Interviewer: The starting design is a 94-residue minibinder: SPAPEIILTFLAIFMAKSGKSDRASYLKGIRSGIVSVRDESDKLKMKQILNVIISDLTSLINDLENDPELSSKQALDRFVKIASKIMFAIREAQ

Its target is a DUF883 domain-containing protein from Balneolaceae: MDEEIINDLNDELEGAIEEGQSMLRNEELQERLEELKTETELLIRKHPIKSVLAGAVTGYLLARLLK

This is the structural model for those sequences.
């Protein structure tokens, strides 16, 4: 019984992993990733990186999850 | 859907970090935010999802700090899986 609930969650998470990996194989998303990587590298050069990026990611994640 | 953009943003930041210590610090920031959201959630399924993500982040952080055999490609592959689970958590919250 508890194993069935755990297996159901694991199955959903495995599906999410496959979906995420499949999206990254998409050529348009790969081009977008390269653009974001370049923009992020420029931002890192201009600002103290750790506190700004950690704060921005945490705030964005919280805003998305709490909605 | 903003989900692919979220994954790409997390990956871009992870890839832009110059070393294992910087990557571990970034992941600790993400983990701290997820712990806070888990503690505030009233939904059991969401808490379970976030606990899995917290565990995965903890394991990768430890290996970034302590495993000299962990390659950049291995770390990226593991982080892709974590980011995919975060995307799932975000969709479950909506």
């Amino acid at each position: 019984m508890d194993e069935e609930i755990i297996n159901d969650l694991n199955d959903e998470l495995e599906g999410a992993i496959e979906e995420g990996q499949s999206m990254l194989r998409n050529e348009e998303l790969q081009e977008r990733l390269e653009e974001l990587k370049t923009e992020t590298e420029l931002l890192i050069r201009k600002h103290p990186i750790k506190s700004v990026l950690a704060g921005a990611v945490t705030g964005y994640l919280l805003a998305r999850l709490l909605k | 859907s903003p989900a692919p953009e979220i994954i790409l943003t997390f990956l871009a930041i992870f890839m832009a970090k110059s070393g294992k210590s910087d990557r571990a610090s970034y992941l600790k920031g993400i983990r701290s935010g997820i712990v806070s959201v888990r503690d505030e959630s009233d939904k059991l399924k969401m808490k379970q999802i976030l606990n899995v993500i917290i565990s995965d982040l903890t394991s990768l952080i430890n290996d970034l700090e302590n495993d000299p055999e962990l390659s950049s490609k291995q770390a990226l592959d593991r982080f892709v899986k974590i980011a995919s689970k975060i995307m799932f958590a975000i969709r479950e919250a909506q």

How does the binder sit?

Designer: All four of its helices touch the target, mainly through nonpolar side chains. Binder Glu5, Asp22, Lys45 and Arg91 add salt bridges to target Arg32, Lys50, Glu12 and Glu19, respectively. Every structure and outcome here is computed, with no experimental confirmation.

Interviewer: In what direction, if any, would the binder replacements Met15 to Tyr and Tyr26 to Ile move binding?

Designer: Downward, in the prediction. Met15 originally rests against target Leu33 and Lys37, while Tyr26 has no consistent partner. The variant cannot be placed reliably, and neither replacement can be blamed alone.

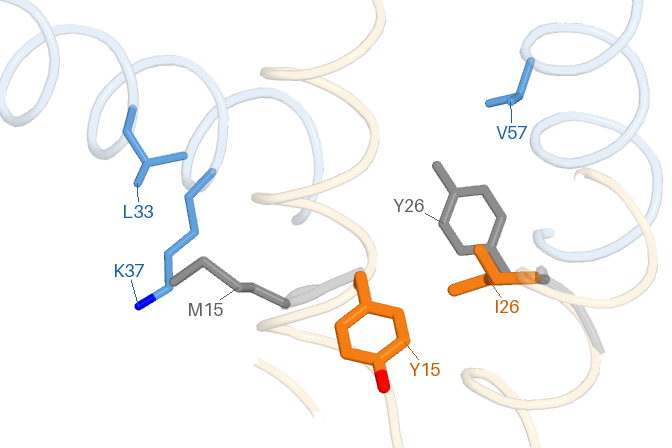
Met15 to Tyr and Tyr26 to Ile, overlaid on the earlier pose, with old side chains gray, new ones orange, and target Leu33, Lys37 and Val57 blue. Dashes in these pictures mark polar contacts in a single prediction; the description keeps to bonds found in a majority of the models.

Interviewer: Would I regret ordering Tyr26 to Arg with Lys45 to Arg?

Designer: Probably; predicted binding gets worse. Arginine could in principle preserve Lys45's salt bridge to target Glu12, but the pose is too uncertain to tell.

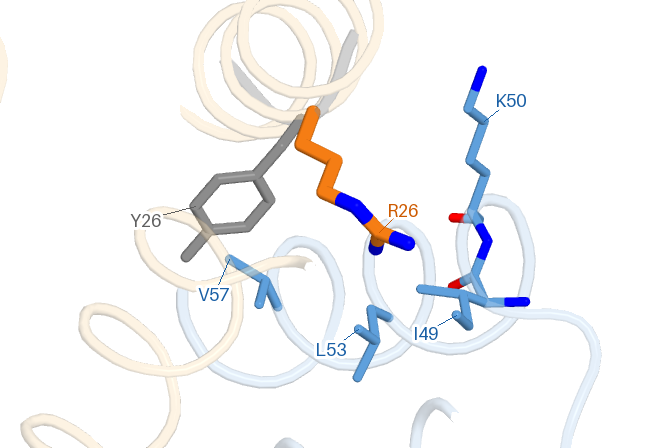
Tyr26 to Arg, overlaid on the earlier pose, near target Lys50 and Leu53.

Interviewer: Which way does affinity move with Ile7 to Met and Tyr26 to Leu?

Designer: Downward, as modelled. Ile7 only grazes target Gly20 and Leu24, and the new contacts are unresolved. Every trial so far removes Tyr26, but never alone, so its role is unclear.

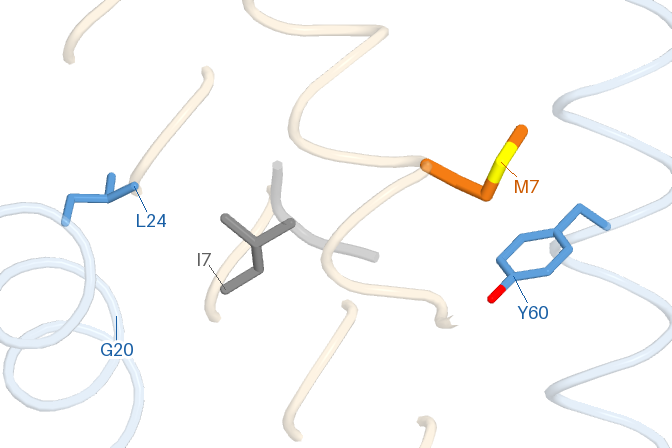
Ile7 to Met, overlaid on the earlier pose, near target Gly20 and Leu24.

Interviewer: Pro2 to Glu with Ile90 to Asp: keep or toss?

Designer: Toss; predicted binding worsens. Pro2 brushes target Arg64, and Ile90 lies against target Arg64 and Leu65. No dependable pose emerges, though putting a charge in that nonpolar contact may be costly.

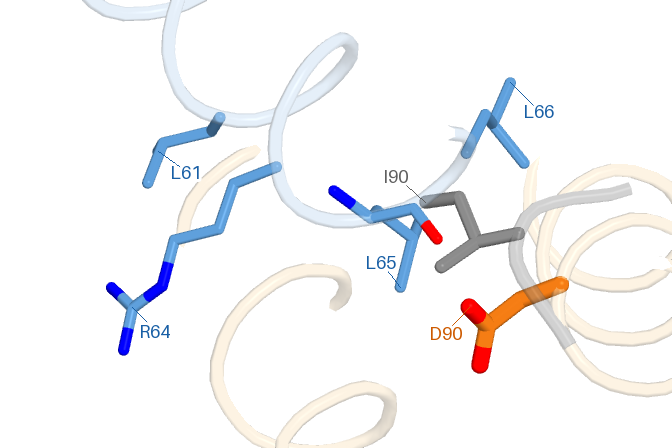
Ile90 to Asp near target Arg64 and Leu65.

Interviewer: With Pro2 to Ser, is binding tightened or loosened?

Designer: Seemingly neither, by the prediction. The faint touch on target Arg64 goes, as does binder Asp22's salt bridge to target Lys50, suggesting neither matters much. The start remains the best design so far.

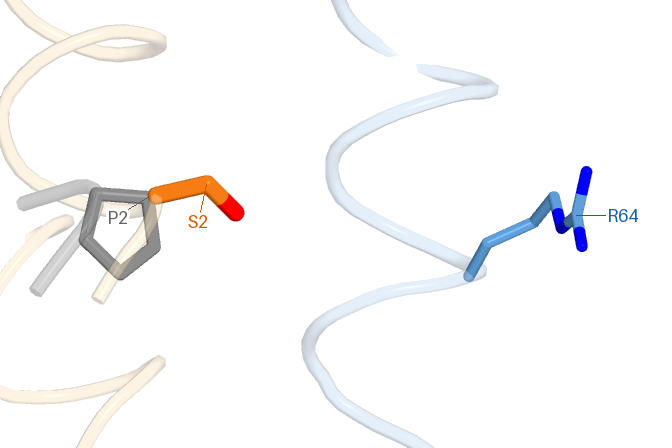
Pro2 to Ser near target Arg64.

Interviewer: In what direction would Leu8 to Arg move binding?

Designer: Downward, as computed. Leu8 nestles among target Leu29, Arg32 and Leu33. Arginine's placement is uncertain, but a positive charge probably suits neither those leucines nor the target's arginine.

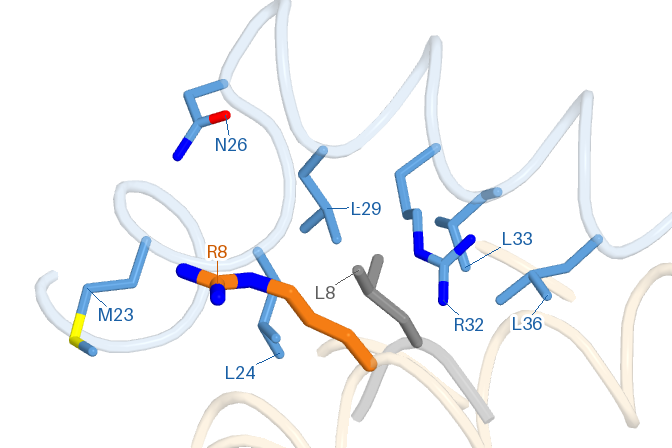
Leu8 to Arg near target Leu29, Arg32 and Leu33.

Interviewer: Would I regret ordering Leu11 to Lys with Met87 to Ile?

Designer: Probably; modelled binding weakens. Leu11 covers target Leu24, and Met87 covers target Met23. Either nonpolar contact could suffer, but the variant has no trustworthy pose to show which.

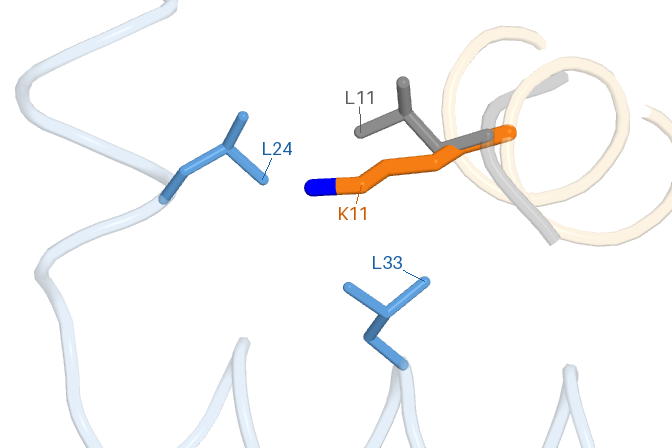
Leu11 to Lys, overlaid on the earlier pose, near target Leu24 and Leu33.

Interviewer: Which way does affinity move with Leu11 to Phe and Gly33 to Asp?

Designer: Downward, in the prediction. Gly33 skims target Thr58 and Leu62, where aspartate would add bulk and charge, while phenylalanine might crowd target Leu24. With the new contacts unresolved, either could be responsible.

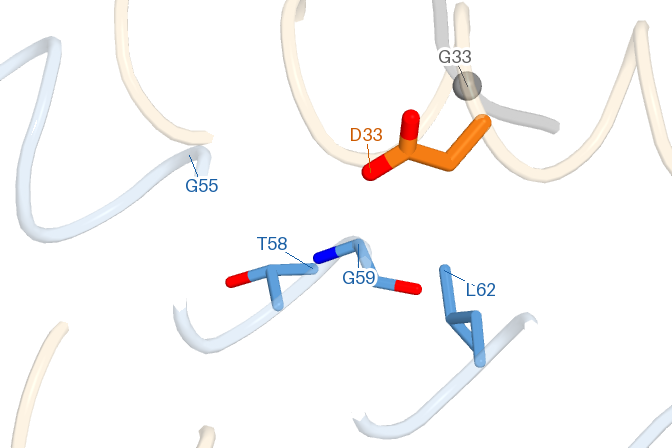
Gly33 to Asp near target Thr58 and Leu62.

Interviewer: Ile34 to Leu: keep or toss?

Designer: Keep; predicted binding improves, making this the best design so far. Position 34 trades packing against target Leu61 for light touches on target Leu62 and Leu66. Binder Phe10 gains contact with target Leu62, and binder Lys17 hydrogen-bonds to target Ser51, though binder Asp22 loses its salt bridge. Moving the side chain's branch point may let the helices settle better.

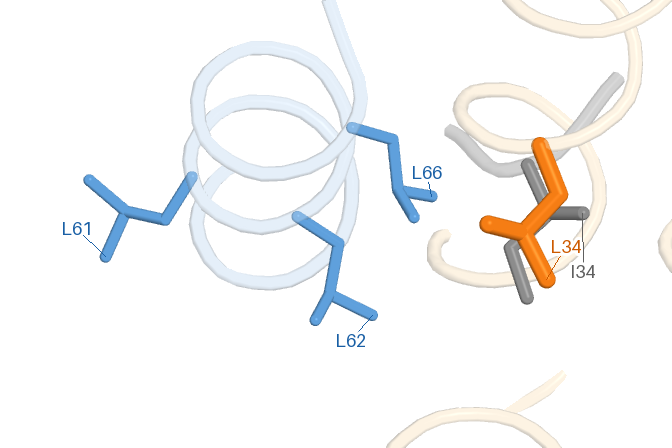
Ile34 to Leu near target Leu61, Leu62 and Leu66.

Interviewer: Building on that design, does Ser84 to Asn tighten or loosen binding?

Designer: It loosens it greatly, as modelled. Ser84 sits against target Ile17. Asparagine cannot be placed with confidence, but it may simply be too large for that spot.

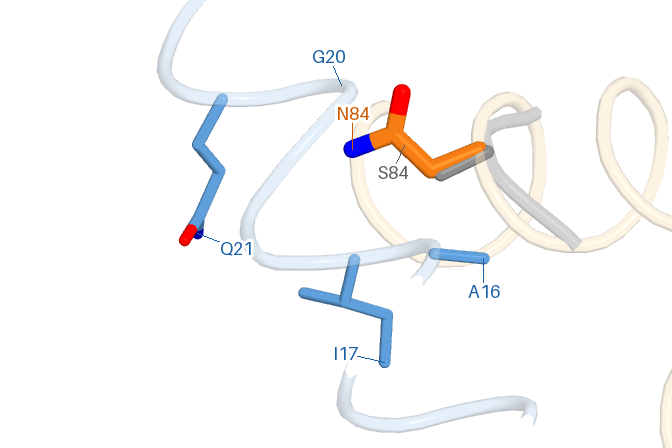
Ser84 to Asn near target Ala16, Ile17 and Gly20.

Interviewer: In what direction would Val37 to Ile with Ala89 to Lys move binding?

Designer: Sharply downward, as computed. Val37 fits against target Ala63 and Leu66, and Ala89 just reaches that same leucine. The new pose is unreliable, though extra bulk or charge could disturb this nonpolar patch.

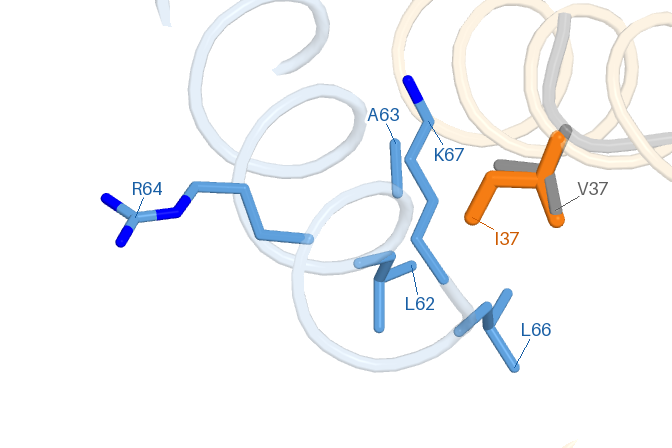
Val37 to Ile, overlaid on the earlier pose, near target Ala63 and Leu66.

Interviewer: Would I regret ordering Leu11 to Lys as the only new replacement?

Designer: Probably; predicted binding gets far worse. In the best design so far, Leu11 contacts target Leu24 and Leu33. Lysine's position is uncertain, but burying a charge against two leucines is a likely penalty.

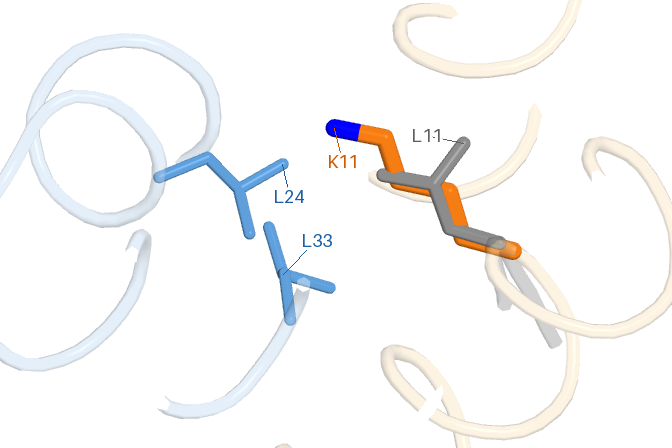
Leu11 to Lys near target Leu24 and Leu33.

Interviewer: Which way does affinity move with Ala93 to Tyr?

Designer: Downward, as modelled. Both side chains rest on target Leu66, so the contacts do not explain the loss.

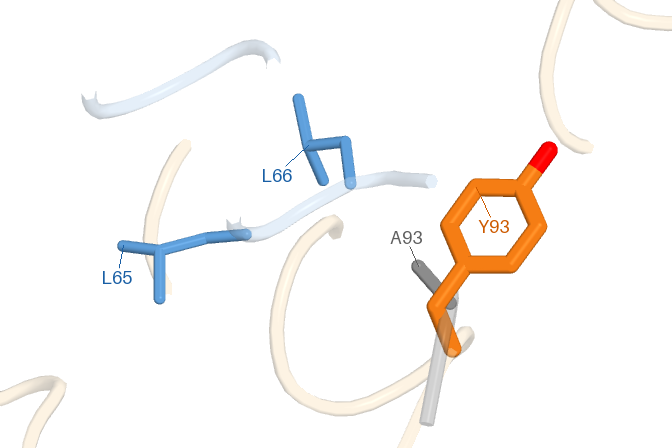
Ala93 to Tyr near target Leu65 and Leu66.

Interviewer: Ile7 to Tyr with Phe10 to Met: keep or toss?

Designer: Keep; predicted binding improves greatly, and both join Leu34 in the best design so far. Ile7 has no consistent partner at this stage, whereas Tyr7 lies against target Gly20 and Met23 and hydrogen-bonds to that glycine's backbone. Glycine, lacking a side chain, plausibly leaves room for the ring. Met10 retains Phe10's contact with target Thr58 but not Leu62. Binder Leu8, Ser25 and Ile90 also lose contact with target Leu33, Val52 and Leu65, respectively. Neither replacement is tried alone, so the gain belongs to the pair.

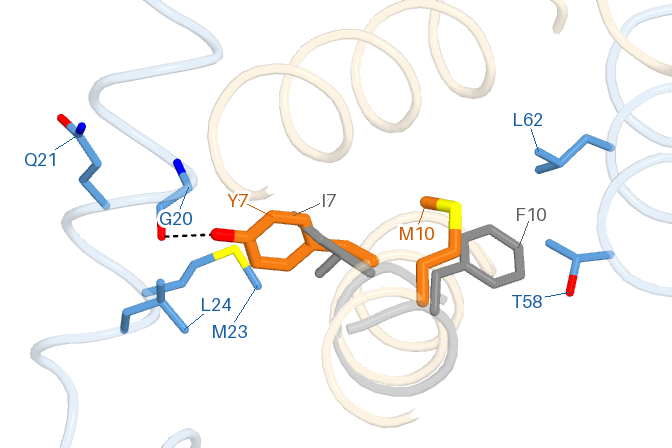
Ile7 to Tyr and Phe10 to Met near target Gly20, Met23, Thr58 and Leu62.

Interviewer: With Ile13 to Leu and Gly29 to Leu, is binding tightened or loosened?

Designer: Much loosened, by the prediction. Light touches become firmer ones, with Leu13 on target Thr40 and the new Leu29 on target Gly55. But binder Met10 loses target Thr58, and binder Tyr26, by now resting on target Ala54 and Thr58, loses both. Added bulk may wedge the helices apart.

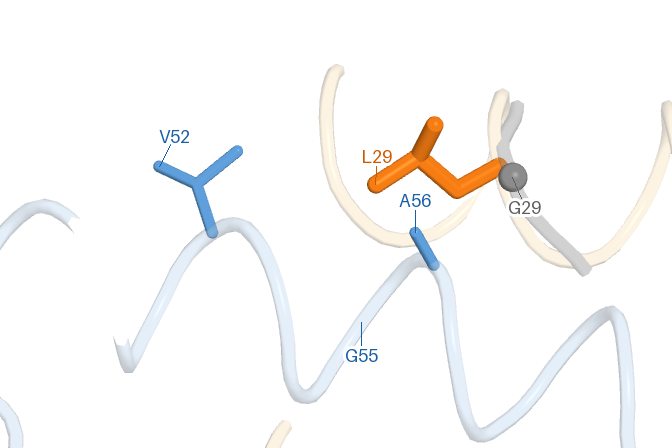
Gly29 to Leu near target Val52, Gly55 and Ala56.

Interviewer: In what direction would Gln48 to Leu move binding?

Designer: Upward, as computed, so it is kept. Gln48 grazes target Leu9, while Leu48 lightly touches both target Ile6 and Leu9. Binder Ile49 also settles onto target Leu9, although binder Ile90 loses target Leu66. A nonpolar side chain probably suits this greasy stretch better than an amide.

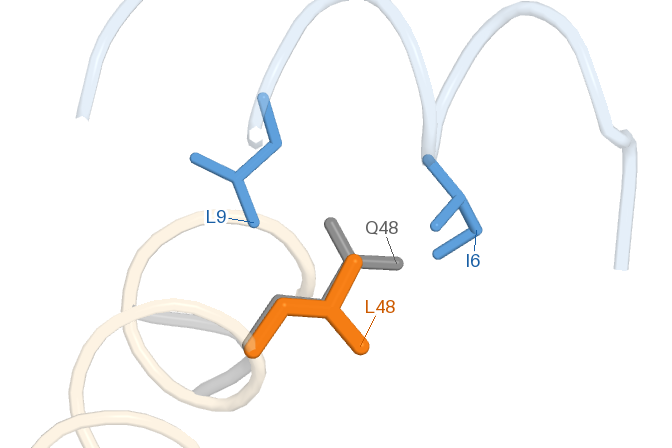
Gln48 to Leu near target Ile6 and Leu9.

Interviewer: Which design is best overall?

Designer: The one carrying Ile34 to Leu, Ile7 to Tyr, Phe10 to Met and Gln48 to Leu. It is predicted to bind far better than the start, with a confidently modelled interface. Its sequence is: SPAPEIYLTMLAIFMAKSGKSDRASYLKGIRSGLVSVRDESDKLKMKLILNVIISDLTSLINDLENDPELSSKQALDRFVKIASKIMFAIREAQ

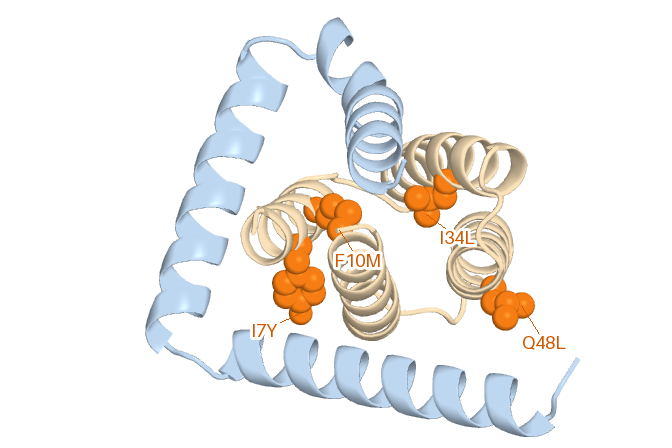
The final complex, with the target pale blue, the binder pale orange, and side chains that differ from the start as orange spheres.

Interviewer: What does this target want from a binder?

Designer: The predictions favor a closely fitted, mostly nonpolar surface. Binder Leu11 covers target Leu24, binder Leu34 and Val37 meet the patch around target Leu62 and Leu66, and binder Leu48 and Ile49 face target Leu9. They also favor Tyr7, reaching the backbone of target Gly20, together with Met10 on target Thr58. Binder Glu5, Lys45 and Arg91 keep their salt bridges to target Arg32, Glu12 and Glu19.

They argue against positive charges at binder positions 8 and 11, and favor small side chains at 84 and 93. Enlarging binder Gly29, Gly33 or Ala89 also looks risky, though that evidence comes only from paired replacements.